Target, ACP-II from Arachnia propionica (possibly one domain of it): MSISDLEATLIDVIAEILPDVDLASIHPESTLVELGANSVDRMEIISELLEVCGARVPMVEFVGASTVREIARRAGAKSPAMV

Starting binder, a 125-residue nanobody (VHH): QVQLVESGGGSVQAGGSLRLSCAASGTISRIYIMGWFRQAPGKEREGVAALLTRSGSTYYADSVKGRFTVSLDNAKNTVYLQMNSLKPEDTALYYCAAARRLTDEYFSPEAYDYWGQGTQVTVSA

Here is the predicted structure of the unmutated complex.
Amino acid sequence: MSISDLEATLIDVIAEILPDVDLASIHPESTLVELGANSVDRMEIISELLEVCGARVPMVEFVGASTVREIARRAGAKSPAMV
Amino acid sequence: QVQLVESGGGSVQAGGSLRLSCAASGTISRIYIMGWFRQAPGKEREGVAALLTRSGSTYYADSVKGRFTVSLDNAKNTVYLQMNSLKPEDTALYYCAAARRLTDEYFSPEAYDYWGQGTQVTVSA
């Protein structure tokens, strides 16, 4: 699984949680703020991404991550638990 | 919540081709991996191919690389397995599977939440 796989997944999650955002307008360099996400939306988006990929990354690791690319990178920084 | 129905199995001579289909229905918006597995009599179920539904990335077992191609038709919610240059050792019951989590365990049956009934592929010498 590559970072681009996580980016594609994150873009899908963003479009699901922010239904007014056009999926085609979301890019790796997009920020959650510019897409209209408030702090609750941000938490939901990151939590859903972590749930989807089975990642056990603490939320504190996402402090300062503003773009789709950076959020995806931090979600992938630790492998999901082996099963 | 998710139903998978395979079709396209049958008998062919070695060197032939078959295309398997897996029609998905139900709550498919939460499916992140579609996989193909196979099981020959007396053997363990083994992973054959996987497709990540969001990125389109594909993965293959070494034994089928270059001969099999997995693809997705989003409009029909159908995953295909194109099997070319078939060999007698490809004879097996082929299963479609779907996973709700995006993991690196593409060929672990334990990673998959939903399974089809299987379709038989028989390759004669």
């Amino acid at each position: 699984m590559s970072i681009s796989d996580l980016e594609a997944t994150l873009i899908d999650v963003i479009a699901e949680i922010l239904p007014d955002v056009d999926l085609a307008s979301i890019h790796p360099e997009s920020t959650l703020v510019e897409l209209g996400a408030n702090s609750v939306d941000r938490m939901e988006i990151i939590s859903e991404l972590l749930e989807v990929c089975g990642a056990r990354v603490p939320m504190v690791e996402f402090v300062g991550a503003s773009t789709v690319r950076e959020i995806a990178r931090r979600a992938g920084a630790k492998s999901p638990a082996m099963v | 919540q998710v139903q998978l129905v395979e079709s396209g199995g049958g008998s062919v001579q070695a060197g032939g081709s078959l295309r398997l289909s897996c029609a998905a229905s139900g709550t498919i918006s939460r499916i992140y991996i579609m996989g193909w597995f196979r099981q020959a009599p007396g053997k363990e179920r083994e992973g054959v191919a996987a497709l990540l539904t969001r990125s389109g990335s594909t993965y293959y077992a070494d034994s089928v690389k270059g001969r099999f191609t997995v693809s997705l038709d989003n409009a029909k919610n159908t995953v295909y397995l194109q099997m070319n240059s078939l060999k007698p050792e490809d004879t097996a019951l082929y299963y479609c599977a779907a996973a709700r989590r995006l993991t690196d365990e593409y060929f672990s049956p334990e990673a998959y939440d939903y399974w089809g009934q299987g379709t038989q592929v028989t390759v004669s010498a």

The site is a mostly helical, acidic face of the target, together with its N-terminus. At the start, the binder's CDR1 reached Thr9, Glu16, Glu48 and Val52 on this face, CDR2 covered Asp5, Ala8, Thr9 and Asp12, and CDR3 met Met1, Thr9 and Val52. Numbering runs sequentially along each chain rather than following an antibody scheme, and all substitutions were in the binder. Every structure and outcome here was computed and compared, with nothing measured in the lab.

## Candidate 1: Ser55→Tyr

Ser55, in CDR2, hydrogen-bonded to the target's Asp5 and sat against it. The sequence containing Ser55→Tyr was predicted to bind far more loosely than the starting design. No reliable binding arrangement emerged, perhaps because a ring could not fit where the small serine had been.

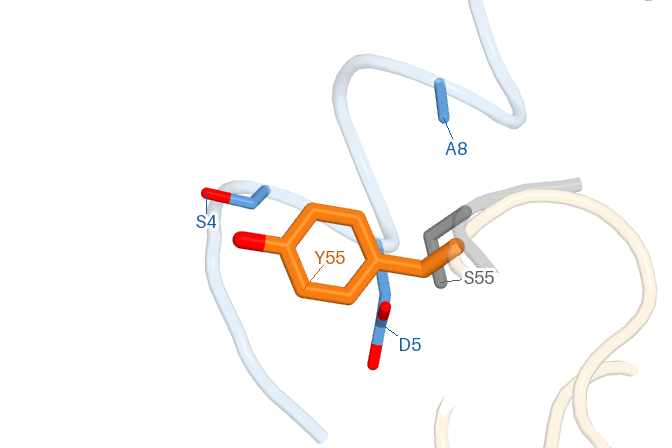
Ser55→Tyr near target Ser4, Asp5 and Ala8, with the old side chain gray, the new one orange and target residues blue. Only one of the repeated predictions is pictured each time, with dashes for its possible hydrogen bonds; the discussion ignores those that don't recur across predictions.

## Candidate 2: Arg101→Lys

Arg101, in CDR3, only grazed the target's Glu51 and Val52. Against this target, Arg101→Lys made for a better predicted binder and was carried forward. Lysine hydrogen-bonded to the backbone of Glu51. Its slimmer side chain may have settled more easily here than arginine's broad guanidinium group.

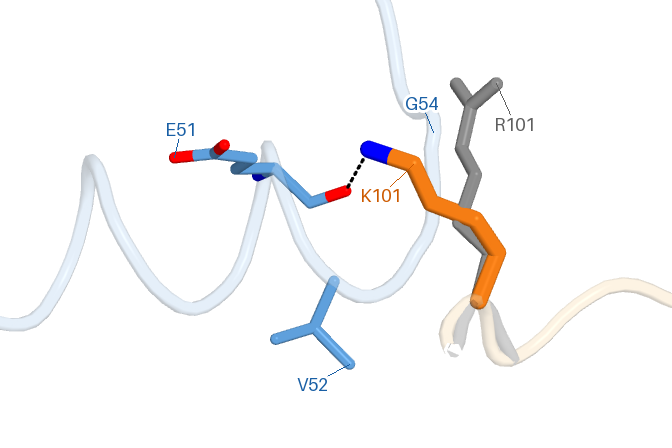
Arg101→Lys beside target Glu51, Val52 and Gly54.

## Candidate 3: Ser55→Ile

Ser55 still held its close hydrogen bond to the target's Asp5. The complex with the Ser55→Ile variant was modelled as far weaker than with the best design so far, and its geometry was uncertain. Isoleucine adds branched bulk and offers a carboxylate no hydrogen bond, either of which could explain the loss.

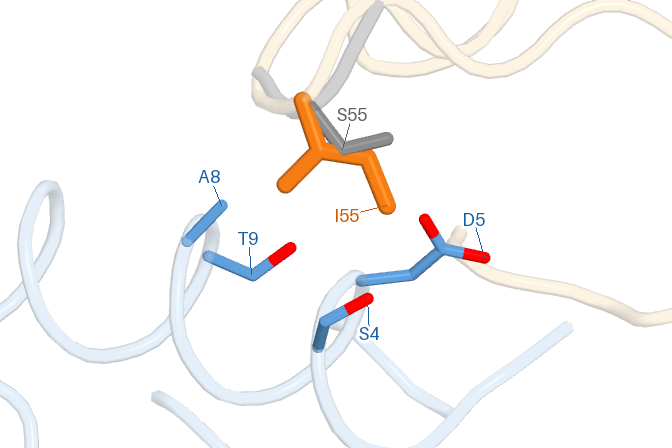
Ser55→Ile, overlaid on the earlier design's pose, with target Ser4, Asp5, Ala8 and Thr9.

## Candidate 4: Tyr106→Arg

Tyr106, in CDR3, lay against the target's Met1 and hydrogen-bonded to its backbone. The Tyr106→Arg variant's predicted engagement with the target faded sharply. Arginine hardly reached Met1, and a gained contact between binder Leu102 and target Val52 did not compensate. An aromatic ring probably suited the nonpolar methionine better than a charged chain.

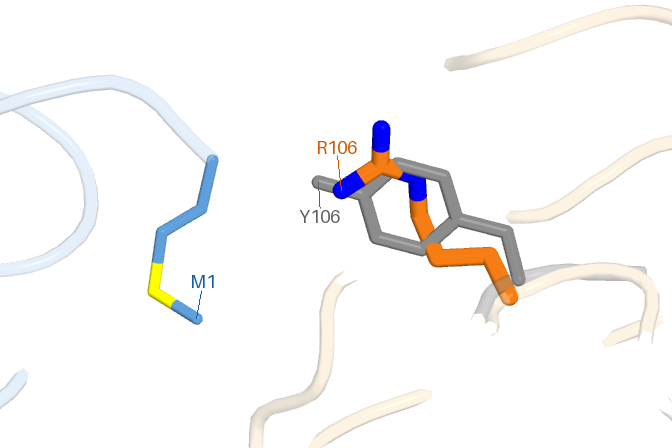
Tyr106→Arg next to target Met1.

## Candidate 5: Tyr32→Gln

Tyr32, in CDR1, rested on the target's Thr9 and Val52. Were Tyr32→Gln adopted, the target would be expected to be held much more weakly. The variant could not be placed with confidence. Flexible, polar glutamine was presumably a poor replacement for a flat ring covering these methyl-bearing side chains.

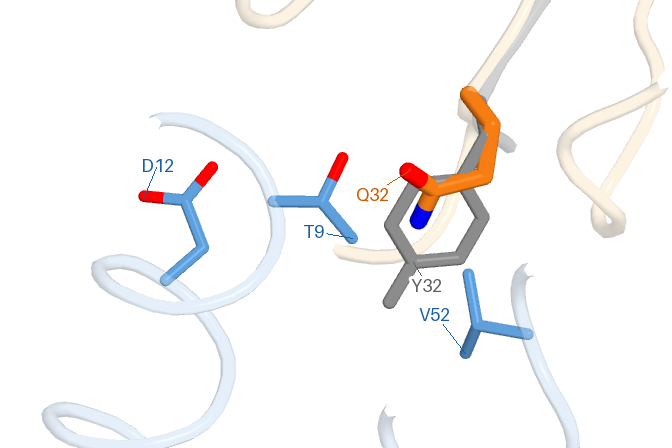
Tyr32→Gln with target Thr9, Asp12 and Val52.

## Candidate 6: Ser55→Asn

This substitution put a polar amide in place of the serine hydroxyl bonded to the target's Asp5. The sequence containing Ser55→Asn was predicted to bind far more loosely, with no dependable placement on the target. Asparagine can donate hydrogen bonds, so polarity alone was apparently insufficient. Serine's small size and short reach likely mattered too.

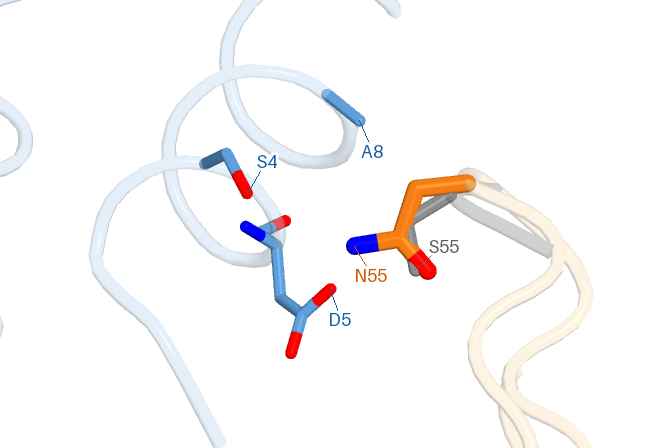
Ser55→Asn, overlaid on the earlier design's pose, near target Ser4, Asp5 and Ala8.

## Candidate 7: Arg54→Gln/Asp104→Leu

Arg54, in CDR2, lay along the target's Ala8, Thr9 and Asp12 and formed a salt bridge with Asp12. Asp104, in CDR3, touched target Met1 and hydrogen-bonded to its backbone. Together, Arg54→Gln/Asp104→Leu made for a much worse predicted binder, whose orientation was unresolved. Glutamine cannot form the salt bridge, nor leucine's side chain the hydrogen bond, but their effects could not be separated.

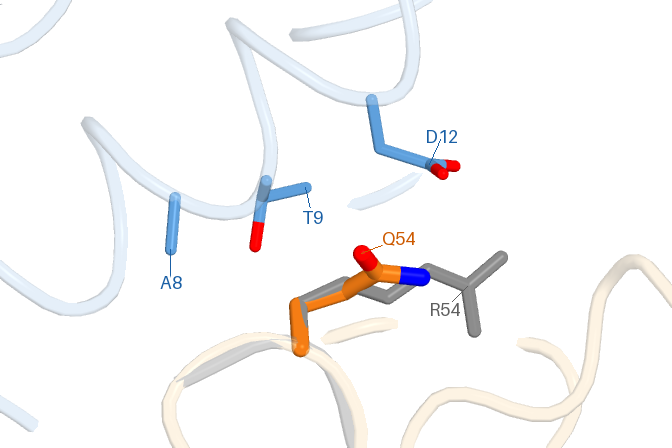
Arg54→Gln, overlaid on the earlier design's pose, with target Ala8, Thr9 and Asp12.

## Candidate 8: Arg30→Lys

Arg30, in CDR1, formed salt bridges with the target's Glu16 and Glu48. The Arg30→Lys complex was modelled as tighter than that of the best design so far, so Lys30 was kept alongside Lys101. Lysine paired with the same glutamates, preserving the charge complementarity, and the contacts did not explain its advantage.

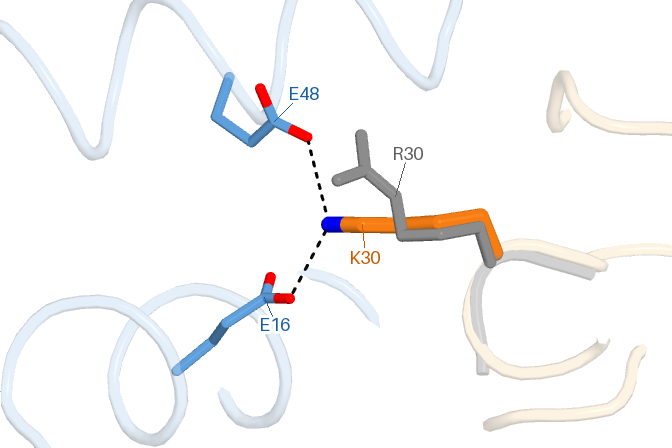
Arg30→Lys with target Glu16 and Glu48.

## Candidate 9: Leu102→Val

Leu102, in CDR3, nestled against the target's Met1 and Thr9, while its backbone hydrogen-bonded to that of target Val52. The Leu102→Val variant's computed engagement fell steeply, and no trustworthy complex emerged. Valine is also hydrophobic, but it is shorter and branches next to the backbone. It may have underfilled the space or disturbed the backbone pairing.

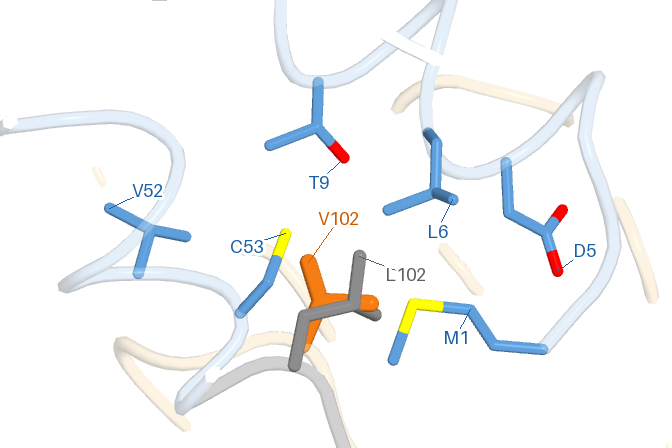
Leu102→Val among target Met1, Asp5, Leu6, Thr9, Val52 and Cys53.

## Candidate 10: Tyr59→Glu

Tyr59, on the CDR2 side of the interface, hydrogen-bonded to the target's Asp5. With Tyr59→Glu adopted, the target would be expected to be held more weakly. Glutamate made no lasting contact with it. Replacing a hydrogen-bond donor with a negative charge near an aspartate was the likely cost.

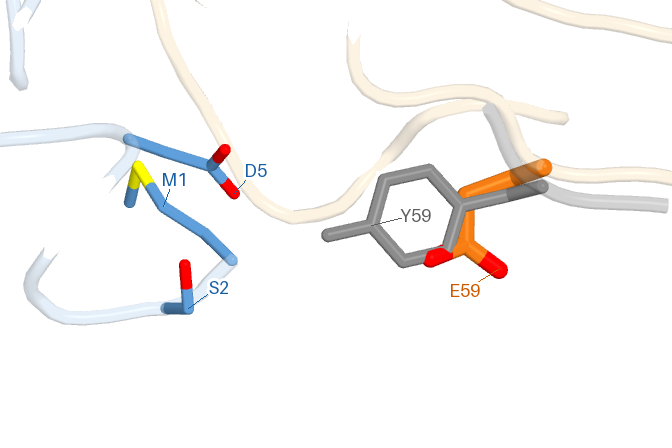
Tyr59→Glu near target Met1, Ser2 and Asp5.

## Candidate 11: Arg54→Asn

This time the binder's Arg54 was changed alone, having covered target Ala8 and Thr9 and ion-paired with Asp12. The sequence containing Arg54→Asn was predicted to bind far more loosely. Asparagine still touched Ala8 and Thr9 and even hydrogen-bonded to Asp12, which suggested that a short, neutral partner could not replace the long, charged one.

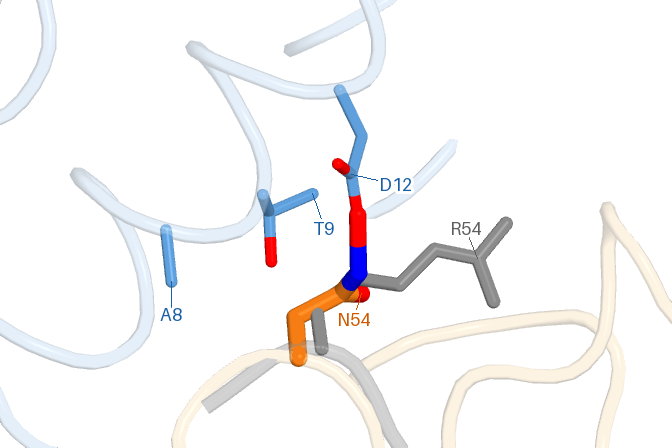
Arg54→Asn facing target Ala8, Thr9 and Asp12.

## Candidate 12: Leu102→Met

Leu102 combined contacts on target Met1 and Thr9 with its backbone bond to target Val52. Leu102→Met made for a worse predicted binder, though the drop was smaller than with valine. Methionine kept those interactions and also reached target Leu6, so the contacts alone did not account for the result. Its greater flexibility may have made for a less snug fit.

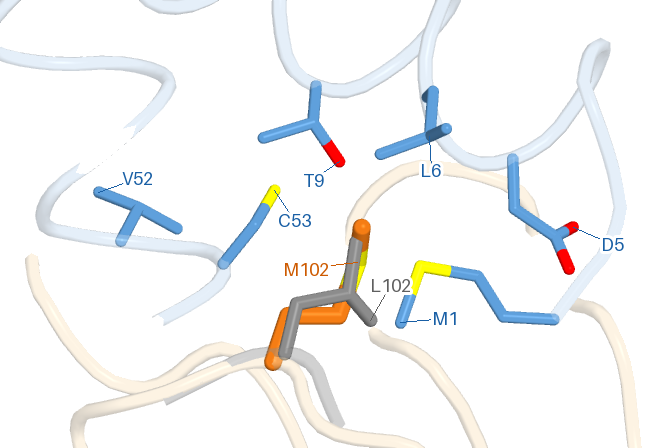
Leu102→Met among target Met1, Asp5, Leu6, Thr9, Val52 and Cys53.

## Candidate 13: Ser57→Glu

Ser57 was another CDR2 hydroxyl bonded to the target's Asp5. The Ser57→Glu complex was modelled as far weaker than that of the best design so far. Glutamate hydrogen-bonded to target Ser2 and Ser4 but brought its negative charge close to Asp5. In the binder, Leu102 gained contact with that aspartate, while Tyr59 lost its bond to it and Tyr106 lost its packing against target Met1. Repulsion probably unsettled the surrounding network.

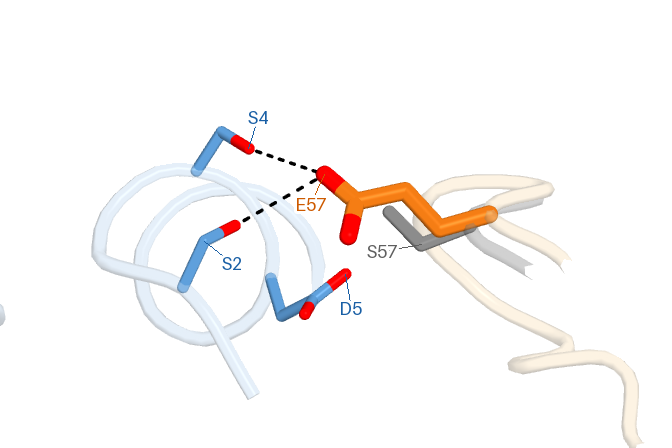
Ser57→Glu with target Ser2, Ser4 and Asp5.

## Candidate 14: Lys101→Leu

In the best design so far, Lys101 formed a salt bridge with the target's Glu51 as well as bonding to its backbone. The Lys101→Leu variant's predicted engagement stayed about the same, and lysine was retained. Leucine gave up the polar interactions and leaned on target Val52 instead. Nonpolar contact apparently made up the difference, so positive charge did not seem essential here.

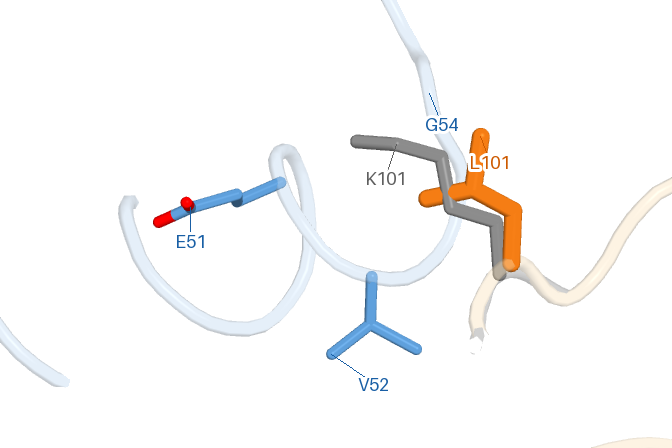
Lys101→Leu beside target Glu51, Val52 and Gly54.

## Candidate 15: Leu52→Val/Tyr106→Phe

The binder's Leu52, in CDR2, rested against target Asp5, while Tyr106 lay on target Met1 and hydrogen-bonded to its backbone. With Leu52→Val/Tyr106→Phe, the target was expected to be held more tightly, and both substitutions were carried forward.

The new valine still touched Asp5, and phenylalanine kept the ring against Met1 without the hydrogen bond. Binder Tyr59 gained a bond to the backbone of target Ser2, and binder Leu102 came against Asp5. The smaller side chains may have allowed a closer fit, though neither could be credited alone. Taken with the Tyr106→Arg result, this suggested that the ring mattered more than its hydroxyl.

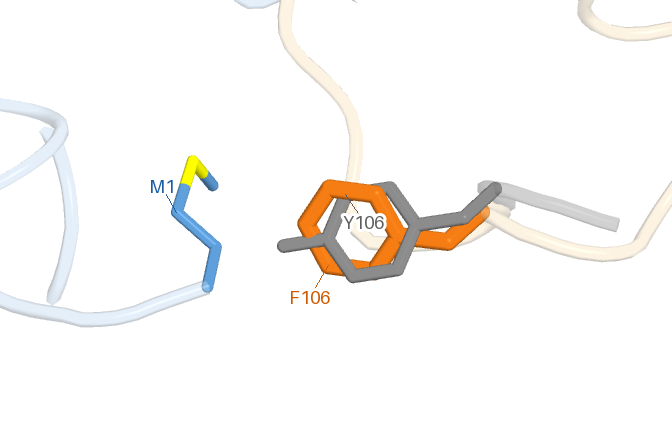
Tyr106→Phe next to target Met1.

## Candidate 16: Arg54→Leu

Arg54 still spanned the target's Ala8, Thr9 and Asp12, with its charge paired to the aspartate. The sequence containing Arg54→Leu was predicted to bind far more loosely than the best design so far. Leucine touched the same residues but offered Asp12 no polar partner. As with asparagine, the missing salt bridge was the likeliest cause.

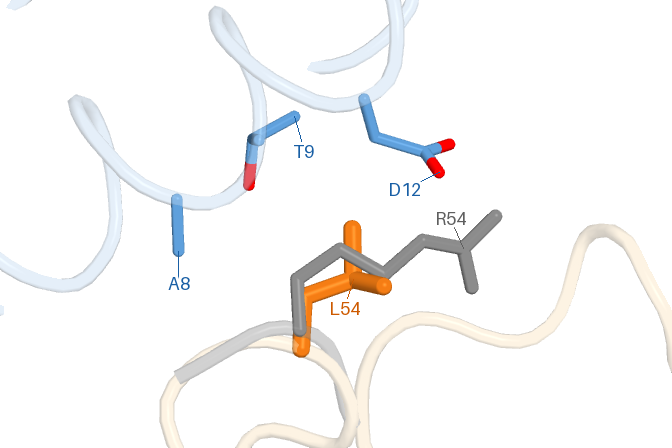
Arg54→Leu facing target Ala8, Thr9 and Asp12.

## Candidate 17: Ser55→His/Leu102→Phe

Ser55 bonded to the target's Asp5, and Leu102 now touched target Met1, Asp5 and Thr9 while pairing with the backbone of target Val52. Ser55→His/Leu102→Phe made for a much worse predicted binder, with no settled binding mode. Both rings may have crowded positions that had already proved sensitive, and the blame could not be divided.

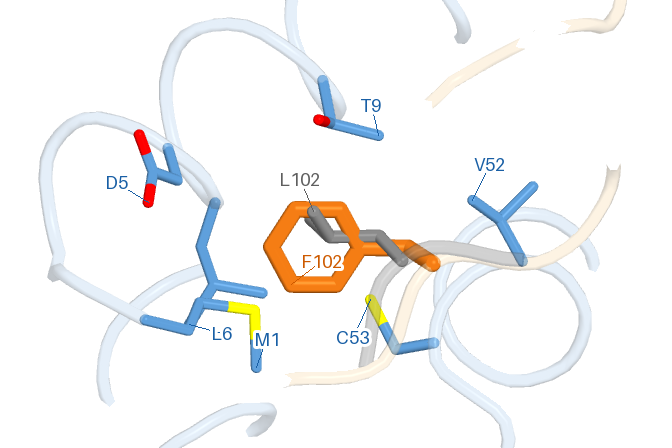
Leu102→Phe, overlaid on the earlier design's pose, among target Met1, Asp5, Leu6, Thr9, Val52 and Cys53.

## Candidate 18: Tyr32→Ala/Tyr59→Trp

Tyr32 covered the target's Thr9 and Val52, and Tyr59 hydrogen-bonded to target Asp5 and the Ser2 backbone. The Tyr32→Ala/Tyr59→Trp complex was modelled as far weaker than that of the best design so far, and its arrangement was unreliable. Alanine removed a packing surface, while tryptophan replaced a hydroxyl-bearing ring with a larger one. Either or both could have been responsible.

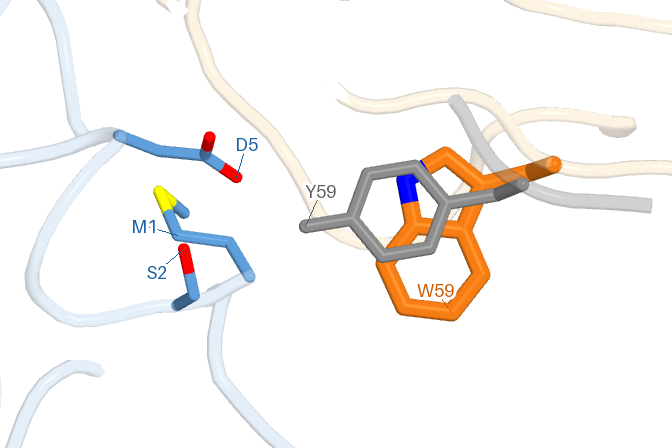
Tyr59→Trp near target Met1, Ser2 and Asp5.

## Candidate 19: Arg54→Tyr/Tyr59→Pro

Arg54 lay along target Ala8 and Thr9 and supplied the salt bridge to Asp12, while Tyr59 bonded to target Ser2 and Asp5. The Arg54→Tyr/Tyr59→Pro variant's computed engagement dropped sharply, leaving its position on the target in doubt. The pair removed both a positive charge and a hydrogen-bond donor, and proline may also have distorted the binder's backbone. The individual effects remained unknown.

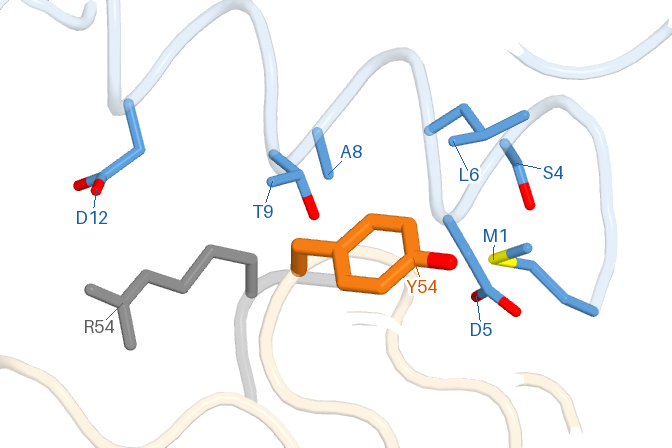
Arg54→Tyr, overlaid on the earlier design's pose, with target Met1, Ser4, Asp5, Leu6, Ala8, Thr9 and Asp12.

## What the target wants from a binder

The best design overall was candidate 15, which carried Arg30→Lys/Leu52→Val/Arg101→Lys/Tyr106→Phe. It was predicted to bind far better than the starting design, with a confidently modelled interface.

Final sequence: QVQLVESGGGSVQAGGSLRLSCAASGTISKIYIMGWFRQAPGKEREGVAALVTRSGSTYYADSVKGRFTVSLDNAKNTVYLQMNSLKPEDTALYYCAAARKLTDEFFSPEAYDYWGQGTQVTVSA

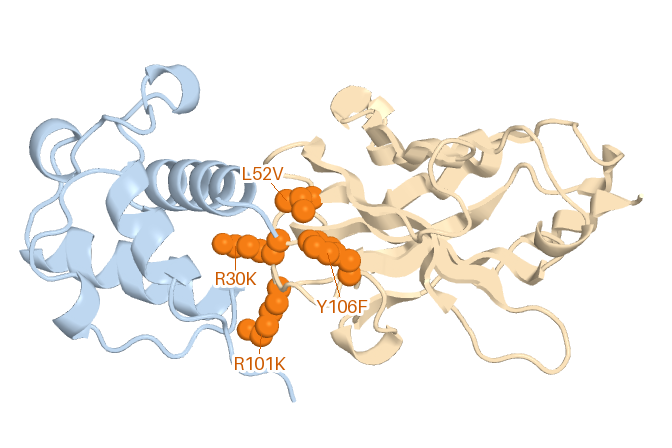
The whole final complex, with the target pale blue, the binder pale orange and side chains that differ from the start as orange spheres.

The predictions favored giving the target's acidic residues well-matched partners. Target Asp12 was best served by the binder's Arg54, and every neutral replacement tried, alone or in a pair, fared far worse. Target Glu16 and Glu48 paired with a positive charge at binder position 30, where lysine was preferred to arginine. Target Asp5 was surrounded by the hydroxyls of binder Ser55, Ser57 and Tyr59, with position 55 apparently needing to stay small.

For the nonpolar contacts, the predictions favored the binder's Tyr32 over target Thr9 and Val52, its Leu102 against target Met1 and Thr9, and an aromatic ring at position 106 against Met1. Binder Asp104 also held Met1, but was never changed alone, and the binder's Val52 and Phe106 were supported only as a pair. Position 101 was more forgiving, with lysine and leucine doing about equally well.

The changes the predictions argued against were negative charge near target Asp5, added bulk at binder position 55, loss of the charge at 54, loss of the ring at 32 or 106, and reshaping Leu102, even with another hydrophobic residue. All the predicted gains came from conservative substitutions that left this core in place.